# Side-chain swaps in a nanobody designed against a DUF1330 protein

Target, a bacterial DUF1330 domain-containing protein: MTALIVIELTVKNGDKLKEYSAQTPAILKKFNGELLIKGKTSQLHDSANLSPAYDTMVVFQFPSKEDASAWYNSPEYQELLGLRDEAMSSTFKLLA

Starting nanobody, numbered sequentially along the chain: EVQLVESGGGLVQAGGSLRLSCVASGITISDNVMAWYRQPPGNERDWVATIVGSRTYYADSVKGRFTVSRDNAKNTLYLQMNSLEPEDTATYYCWDSKAKIWGQGTLVTVSS

The predicted pose of the binder on its target:
């Protein structure tokens, strides 16, 4: 079953984002992941103000939830979490 | 006091086989994403293999020669290494994603 990693984010530091983004495509490829969509978002509705005001969405597609899990939990990706948190405020969700 | 302890390394001639073990204590590994990495002398640590549930993933340089597996009853991750080449000489490390820890490593030396 195809799986998606759905990321909502707001950039905190553009230089750190460049550092992060330079490293992530190679890691993604190891686990058969690919960029499906990336875009700016506008809020249409939030009944209870449940979400942070993220302005960007990125979606990665993987052949399976196991591929996505292998990617996210790789030491290469996990080493980037500090840089990621400096670069952006974000939430990561697995849709499978 | 979560620990991963690798063993099974040693000196082996090219074309030979070794089986590495990574025994976990202080954590149950049955559902964890786990991996083998290796560090050749004087070089950076390179990815070898990853296991997620029943799925396995391999670096191109080891596909068809190495097999990662897990024995949940023994809380142990294995790496079966066949058709060893001198380029496989490295210290091999086990990684556990839940505890985010490395083992101390086991040295494999492949002589020609």
């Amino acid at each position: 079953m195809t799986a998606l990693i759905v990321i909502e984010l707001t950039v905190k530091n553009g230089d750190k984002l460049k550092e992060y983004s330079a490293q992530t495509p190679a890691i993604l490829k190891k686990f058969n992941g690919e960029l499906l969509i990336k875009g700016k978002t506008s809020q249409l509705h939030d009944s209870a103000n449940l979400s942070p005001a993220y302005d960007t969405m990125v979606v990665f597609q993987f052949p399976s939830k196991e591929d996505a899990s292998a990617w996210y939990n790789s030491p290469e990706y996990q080493e980037l979490l500090g840089l990621r948190d400096e670069a952006m405020s974000s939430t990561f969700k697995l849709l499978a | 006091e979560v620990q991963l302890v690798e063993s099974g390394g040693g000196l082996v001639q090219a074309g030979g086989s070794l089986r590495l073990s990574c025994v976990a204590s202080g954590i149950t590994i049955s559902d964890n994403v786990m991996a083998w990495y290796r560090q050749p002398p004087g070089n950076e640590r390179d990815w070898v293999a990853t296991i997620v549930g029943s799925r396995t993933y391999y670096a191109d340089s080891v596909k068809g020669r190495f097999t990662v597996s897990r024995d949940n009853a023994k809380n142990t991750l294995y790496l079966q290494m066949n058709s060893l080449e001198p380029e496989d000489t490295a210290t091999y490390y086990c990684w556990d994603s839940k505890a985010k820890i490395w083992g101390q490593g086991t040295l494999v030396t492949v002589s020609s």

The structures and outcomes below were computed rather than measured, and remain plausible but untested predictions.

## Round 1

The binder swaps R55→T and W95→F were together computed to be unfavorable, and the starting design remained the current lead. In CDR2, R55 had hydrogen-bonded to target S64 and rested against target E66. In CDR3, W95 had lain against target P75 and hydrogen-bonded to the backbone of target N73. Threonine lacks arginine's reach and phenylalanine lacks the indole NH, so either could have mattered. The variant had no reliable modelled placement.

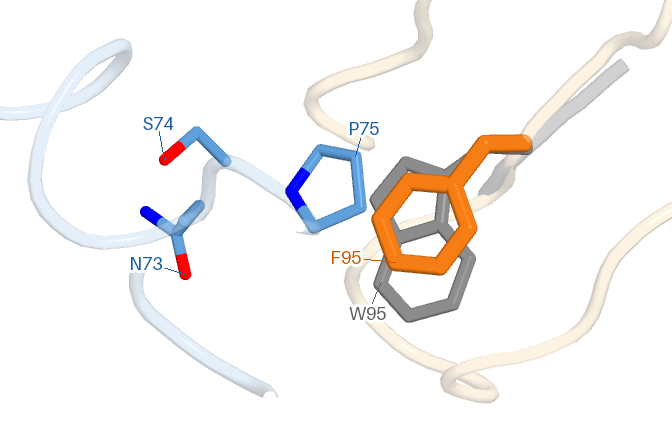
W95→F near target N73, S74 and P75, with the old side chain gray, the new one orange and target residues blue. Each close-up shows one of several predicted models, with close polar atoms joined by dashes; some don't hold up in repeat predictions, and the text doesn't count them.

## Round 2

V33→M, in CDR1, was predicted to diminish binding and was dropped. Valine had sat against S69 and N73 on a target helix. A longer nonpolar chain may have suited these polar neighbors poorly, although its position could not be established.

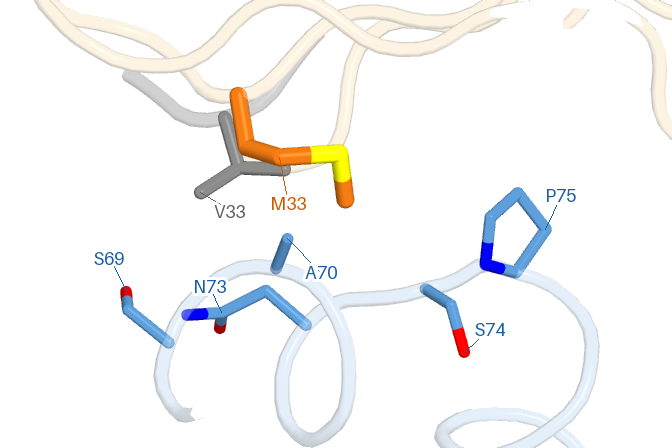
V33→M beside target S69, A70 and N73.

## Round 3

V52→L, in CDR2, was expected to hurt and was not kept. Valine had touched target E66 and A70, a helical turn apart. Leucine gave no dependable complex, perhaps because there was little room for a larger side chain.

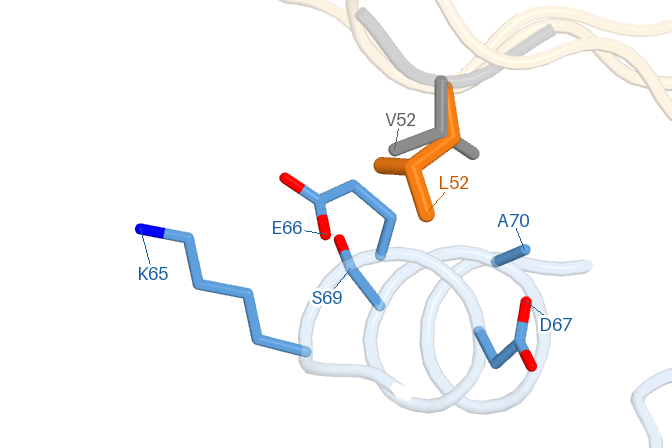
V52→L near target E66 and A70, with the variant overlaid on the earlier pose.

## Round 4

Combining V33→L, V52→I, R55→G and S97→K was computed to be unfavorable, leaving the current lead unchanged. The swaps enlarged both valines facing the target helix, removed the side chain that bonded to target S64, and put a long cation where CDR3's S97 had met target N73. The docking was uncertain, and no swap could be singled out.

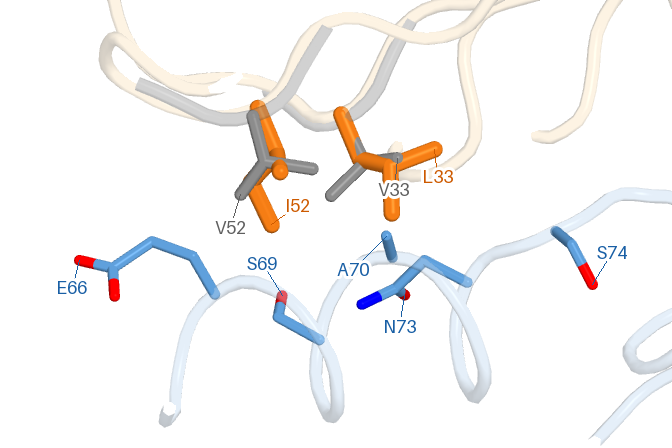
V33→L and V52→I near target E66, S69, A70 and N73, superposed on the earlier pose.

## Round 5

W95→V was predicted to diminish binding and was discarded. Valine could supply neither the hydrogen bond to the backbone of target N73 nor a broad face for target P75. No convincing complex emerged, consistent with a need for the indole, as aromatic rings stack well on proline.

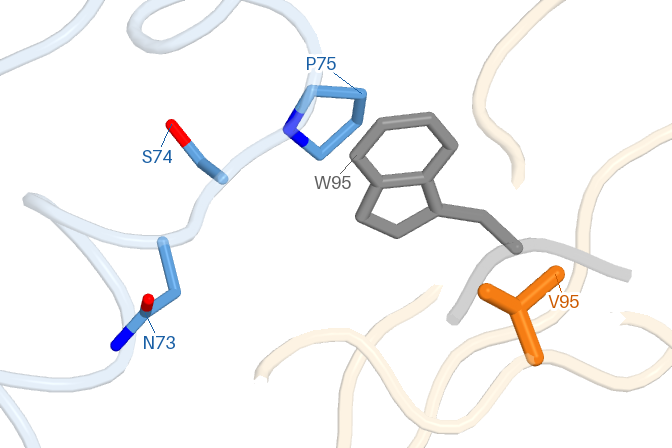
W95→V beside target N73, S74 and P75.

## Round 6

S97→T was expected to hurt, so serine stayed. It had rested against target N73. Threonine retains the hydroxyl and adds only a methyl group, yet the binder's placement became unreliable, suggesting little tolerance for bulk or branching there.

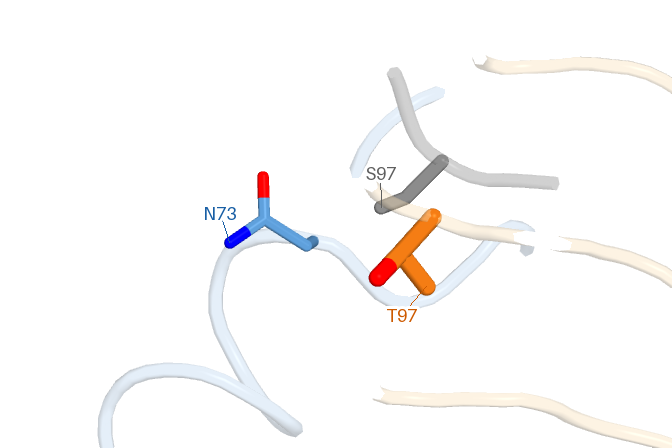
S97→T next to target N73.

## Round 7

Together, T28→S, S30→D and V52→Y were computed to be unfavorable and were set aside. Neither CDR1 residue had touched the target steadily, whereas V52 had met target E66 and A70. Crowding by tyrosine would fit the leucine result, but the swap was not isolated and the complex was poorly defined.

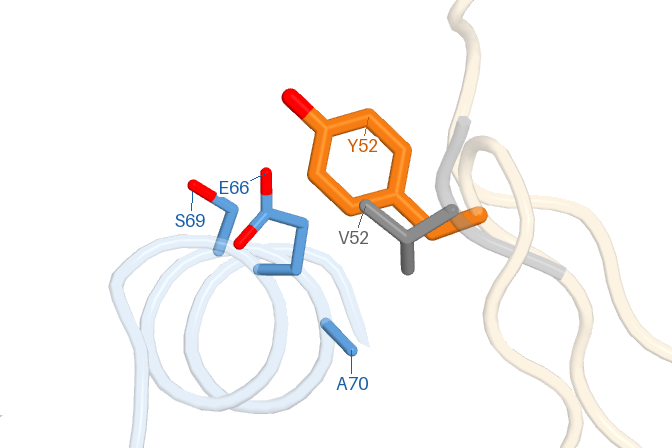
V52→Y near target E66, S69 and A70.

## Round 8

I29→D, in CDR1, was predicted to boost binding greatly, and the variant became the current lead. Neither residue made lasting contact with the target. Elsewhere, binder V33 took over contact with target A70 from binder V52, and binder R55 settled against target S64. These small shifts did not explain so large a gain, which may have arisen indirectly through the shape of CDR1.

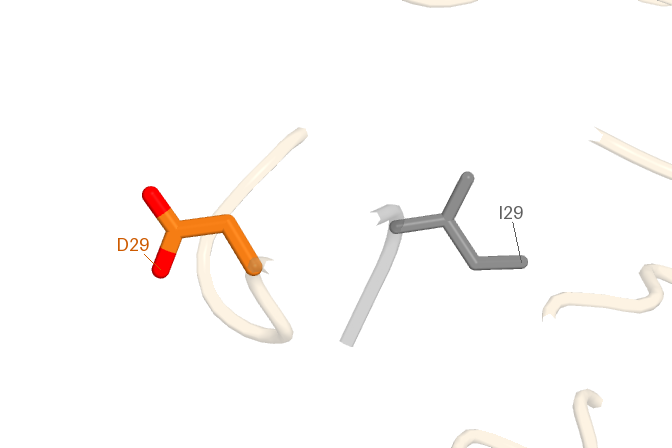
I29→D, with the old binder overlaid on the new pose and no target residue close enough to draw.

## Round 9

V33→E, G53→E and Y57→W were jointly expected to hurt badly and were rejected. V33 had touched target S69, A70 and N73, while G53 in CDR2 had made no steady contact. Y57, also in CDR2, had lain against target F31, D67 and A70, hydrogen-bonding to the side chain and backbone of that aspartate. Adding glutamates near an acidic helix could have been costly, but no trustworthy structure was obtained.

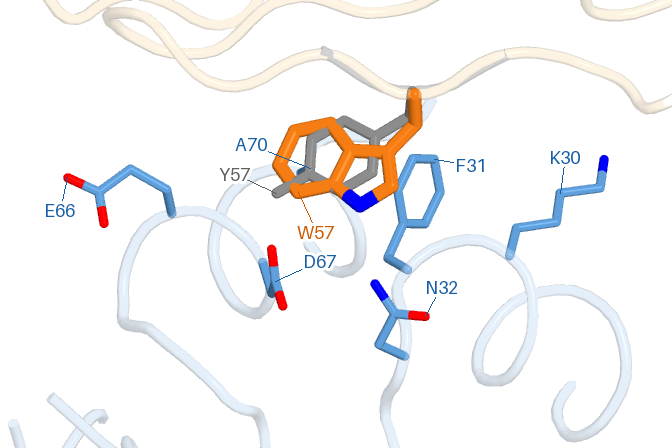
Y57→W near target F31, D67 and A70, with the variant placed on the earlier pose.

## Round 10

G53→E and Y57→W were computed to be favorable as a pair, giving a new current lead. W57 lost the bond to the backbone of target D67 but kept the one to its side chain, and it extended tyrosine's contacts to target E66. Binder V52 regained target A70. E53 touched target E66 despite their like charges, so the broader ring was a plausible, though unproven, source of the gain. Comparison with round 9 showed that V33→E had caused the predicted loss in that setting.

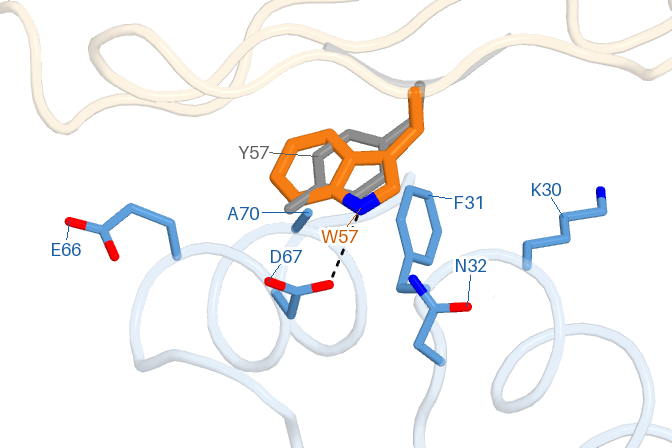
Y57→W among target F31, E66, D67 and A70.

## Round 11

The set T50→V, V52→N, W57→F and W95→F was predicted to diminish binding sharply and was abandoned. It removed the hydroxyl of CDR2's T50, which had touched target F31, and put an amide beside target E66 and A70. It also stripped the indole donors that had bonded to target D67 and N73. Without a credible pose, these effects could not be separated.

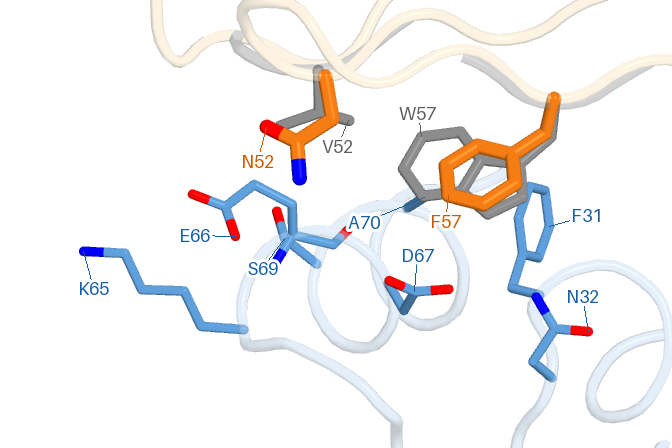
W57→F and V52→N near target F31, E66, D67 and A70, overlaid on the earlier pose.

## Round 12

T50→K was expected to hurt considerably, and threonine was retained. The compact threonine had fitted against the ring of target F31. Lysine yielded no well-defined complex, possibly because it forced a long, charged chain into a close, nonpolar contact.

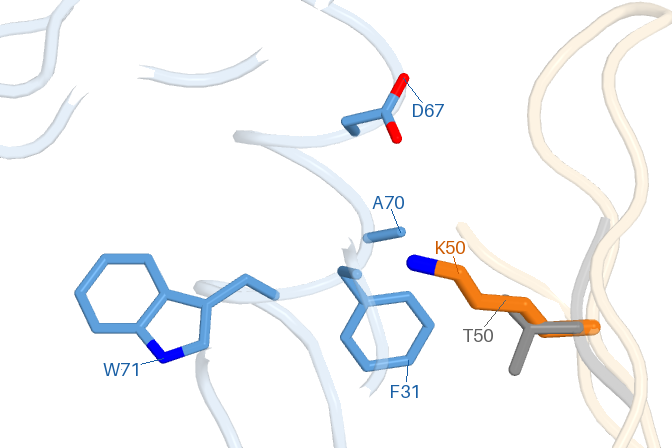
T50→K near target F31, D67, A70 and W71, superposed on the earlier pose.

## Round 13

V33→E, M34→S and V52→G were together predicted to boost binding and were carried into the current lead. Where valine had merely touched the helix, E33 hydrogen-bonded to target S69 and N73 and to the backbone of target A70. Binder position 34 stayed out of contact, and G52 only grazed target E66. That glutamate now bonded to the binder's S54 side chain and the backbone of binder S54 and R55. Binder R55 lost its bond to target S64, and binder S97 eased away from target N73.

The same V33→E swap had been harmful in round 9, so its effect depended on position 34, position 52 or both. Removing the valine at 52 may have made room for E33 and let CDR2 approach the helix.

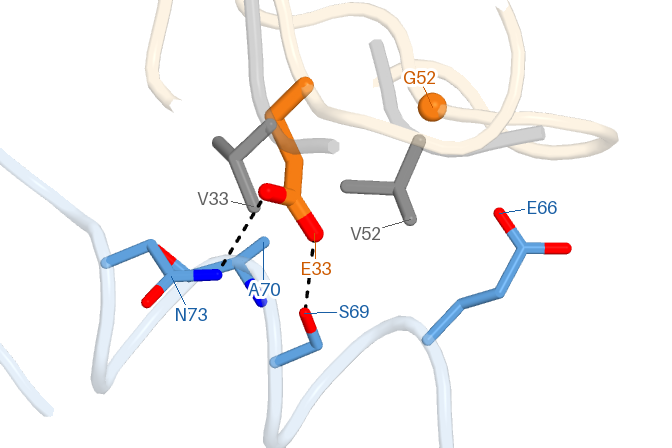
V33→E and V52→G beside target E66, S69, A70 and N73.

## Round 14

S30→D, D31→I, N32→H and S54→T were expected to help as a group, and the variant became the current lead. The CDR1 positions had no steady target contact before or after. In CDR2, T54 preserved serine's side-chain and backbone hydrogen bonds to target E66. The contacts therefore left the gain unexplained.

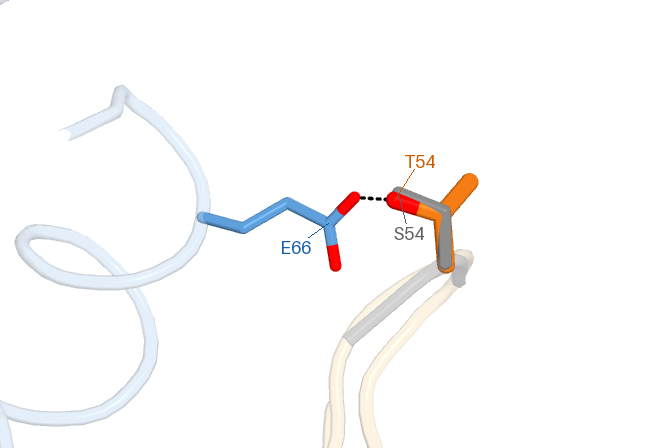
S54→T next to target E66.

## Round 15

T54→A, R55→K, W57→Y and K100→N were computed to be strongly unfavorable in combination and were not adopted. Alanine removed a hydroxyl bonded to target E66, lysine altered the residue forming a salt bridge with target D67, and tyrosine shrank the ring covering target F31 and A70. K100 in CDR3 had only brushed target Q78. Disruption of CDR2 thus seemed the likelier cause, although the variant could not be placed reliably.

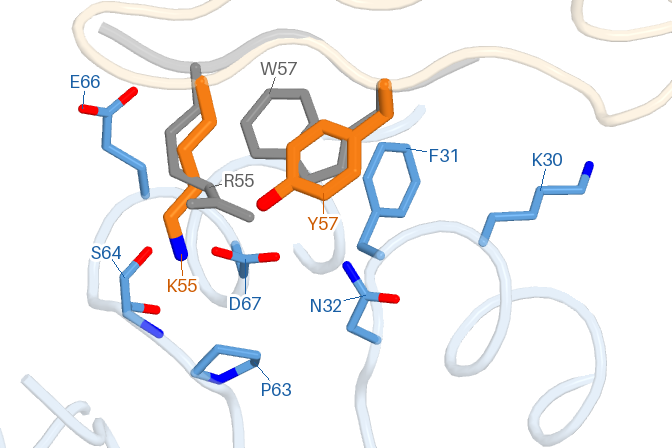
W57→Y and R55→K near target F31, S64, E66 and D67, overlaid on the earlier pose.

## Round 16

A steep drop in binding was predicted for E33→D, G52→W and E53→N, which were discarded. Aspartate may have been too short to bond to target S69 and N73, and tryptophan probably crowded the spot where glycine had skimmed target E66. Asparagine removed a like charge beside that target residue, but any relief was outweighed. The resulting pose was too uncertain to assign blame.

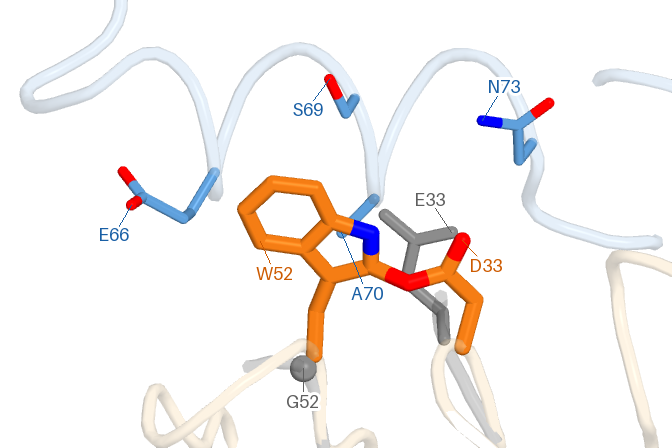
E33→D and G52→W near target E66, S69, A70 and N73.

## Round 17

Reverting E33→V, E53→G, T54→S and W57→Y was expected to hurt severely, and the current lead stood. Valine could not reproduce the hydrogen bonds to target S69 and N73, and tyrosine offered less surface to target F31 and the neighboring helix. No dependable complex formed. These residues had all served in the starting design, suggesting that their value depended on surrounding positions such as binder 52.

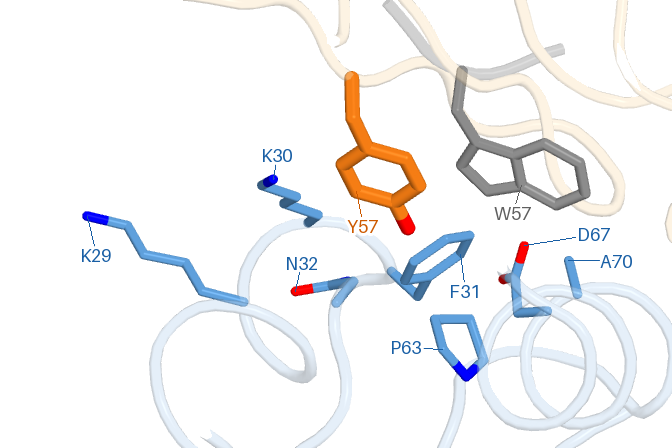
W57→Y near target K30, F31, D67 and A70.

## Round 18

S97→V was computed to be highly unfavorable and was rejected. Valine pressed against target N73, which serine had only grazed, and binder K100 gained a hydrogen bond to target Q78. However, binder E33 lost its bonds to target S69 and N73. As with threonine in round 6, a branched side chain seemed a poor fit, here apparently at the cost of a neighbor's more valuable bonds.

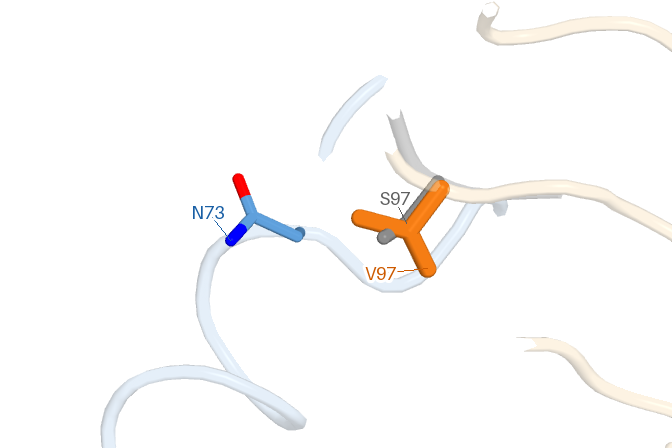
S97→V next to target N73.

## What the target favored

The best design came from round 14 and combined the swaps of rounds 8, 10, 13 and 14. It had a well-defined modelled interface and was predicted to bind far better than the start.

Final nanobody: EVQLVESGGGLVQAGGSLRLSCVASGITDDIHESAWYRQPPGNERDWVATIGETRTWYADSVKGRFTVSRDNAKNTLYLQMNSLEPEDTATYYCWDSKAKIWGQGTLVTVSS

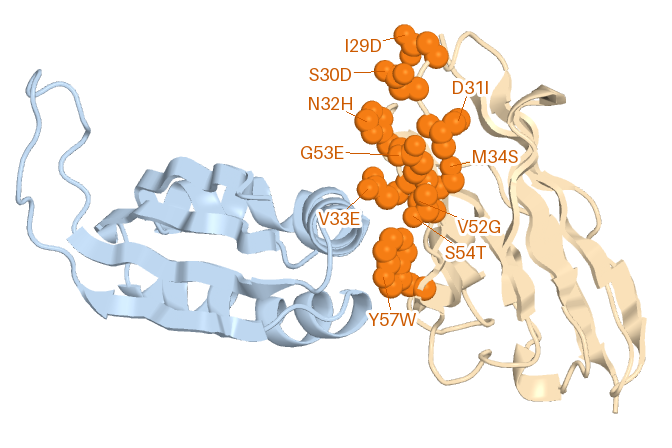
The final complex, with the target pale blue, the binder pale orange and side chains differing from the start as orange spheres.

The predictions favored polar partners along the target helix from E66 to N73. Binder E33 bonded to target S69 and N73 in a design with glycine at 52 and serine at 34. Target E66 took hydrogen bonds from the backbone of binder residues 53 to 55 and the hydroxyl of binder T54, while target D67 paired with binder R55 and W57.

Aromatic residues supplied much of the remaining surface. Binder W47 and W57 covered target F31 alongside the compact T50, and binder Y37, W95 and W102 surrounded target P75. At the edge, binder Y37 hydrogen-bonded to target E76 and binder R45 formed a salt bridge with target E79. Of these, the framework residues were never varied. Away from the interface, aspartate was strongly preferred to isoleucine at binder position 29.

The predictions argued against replacing binder W95 with a smaller residue, placing lysine at 50 or methionine at 33, enlarging 52, and branching at 97. They also disfavored introducing glutamate at 33 while V52 and M34 remained.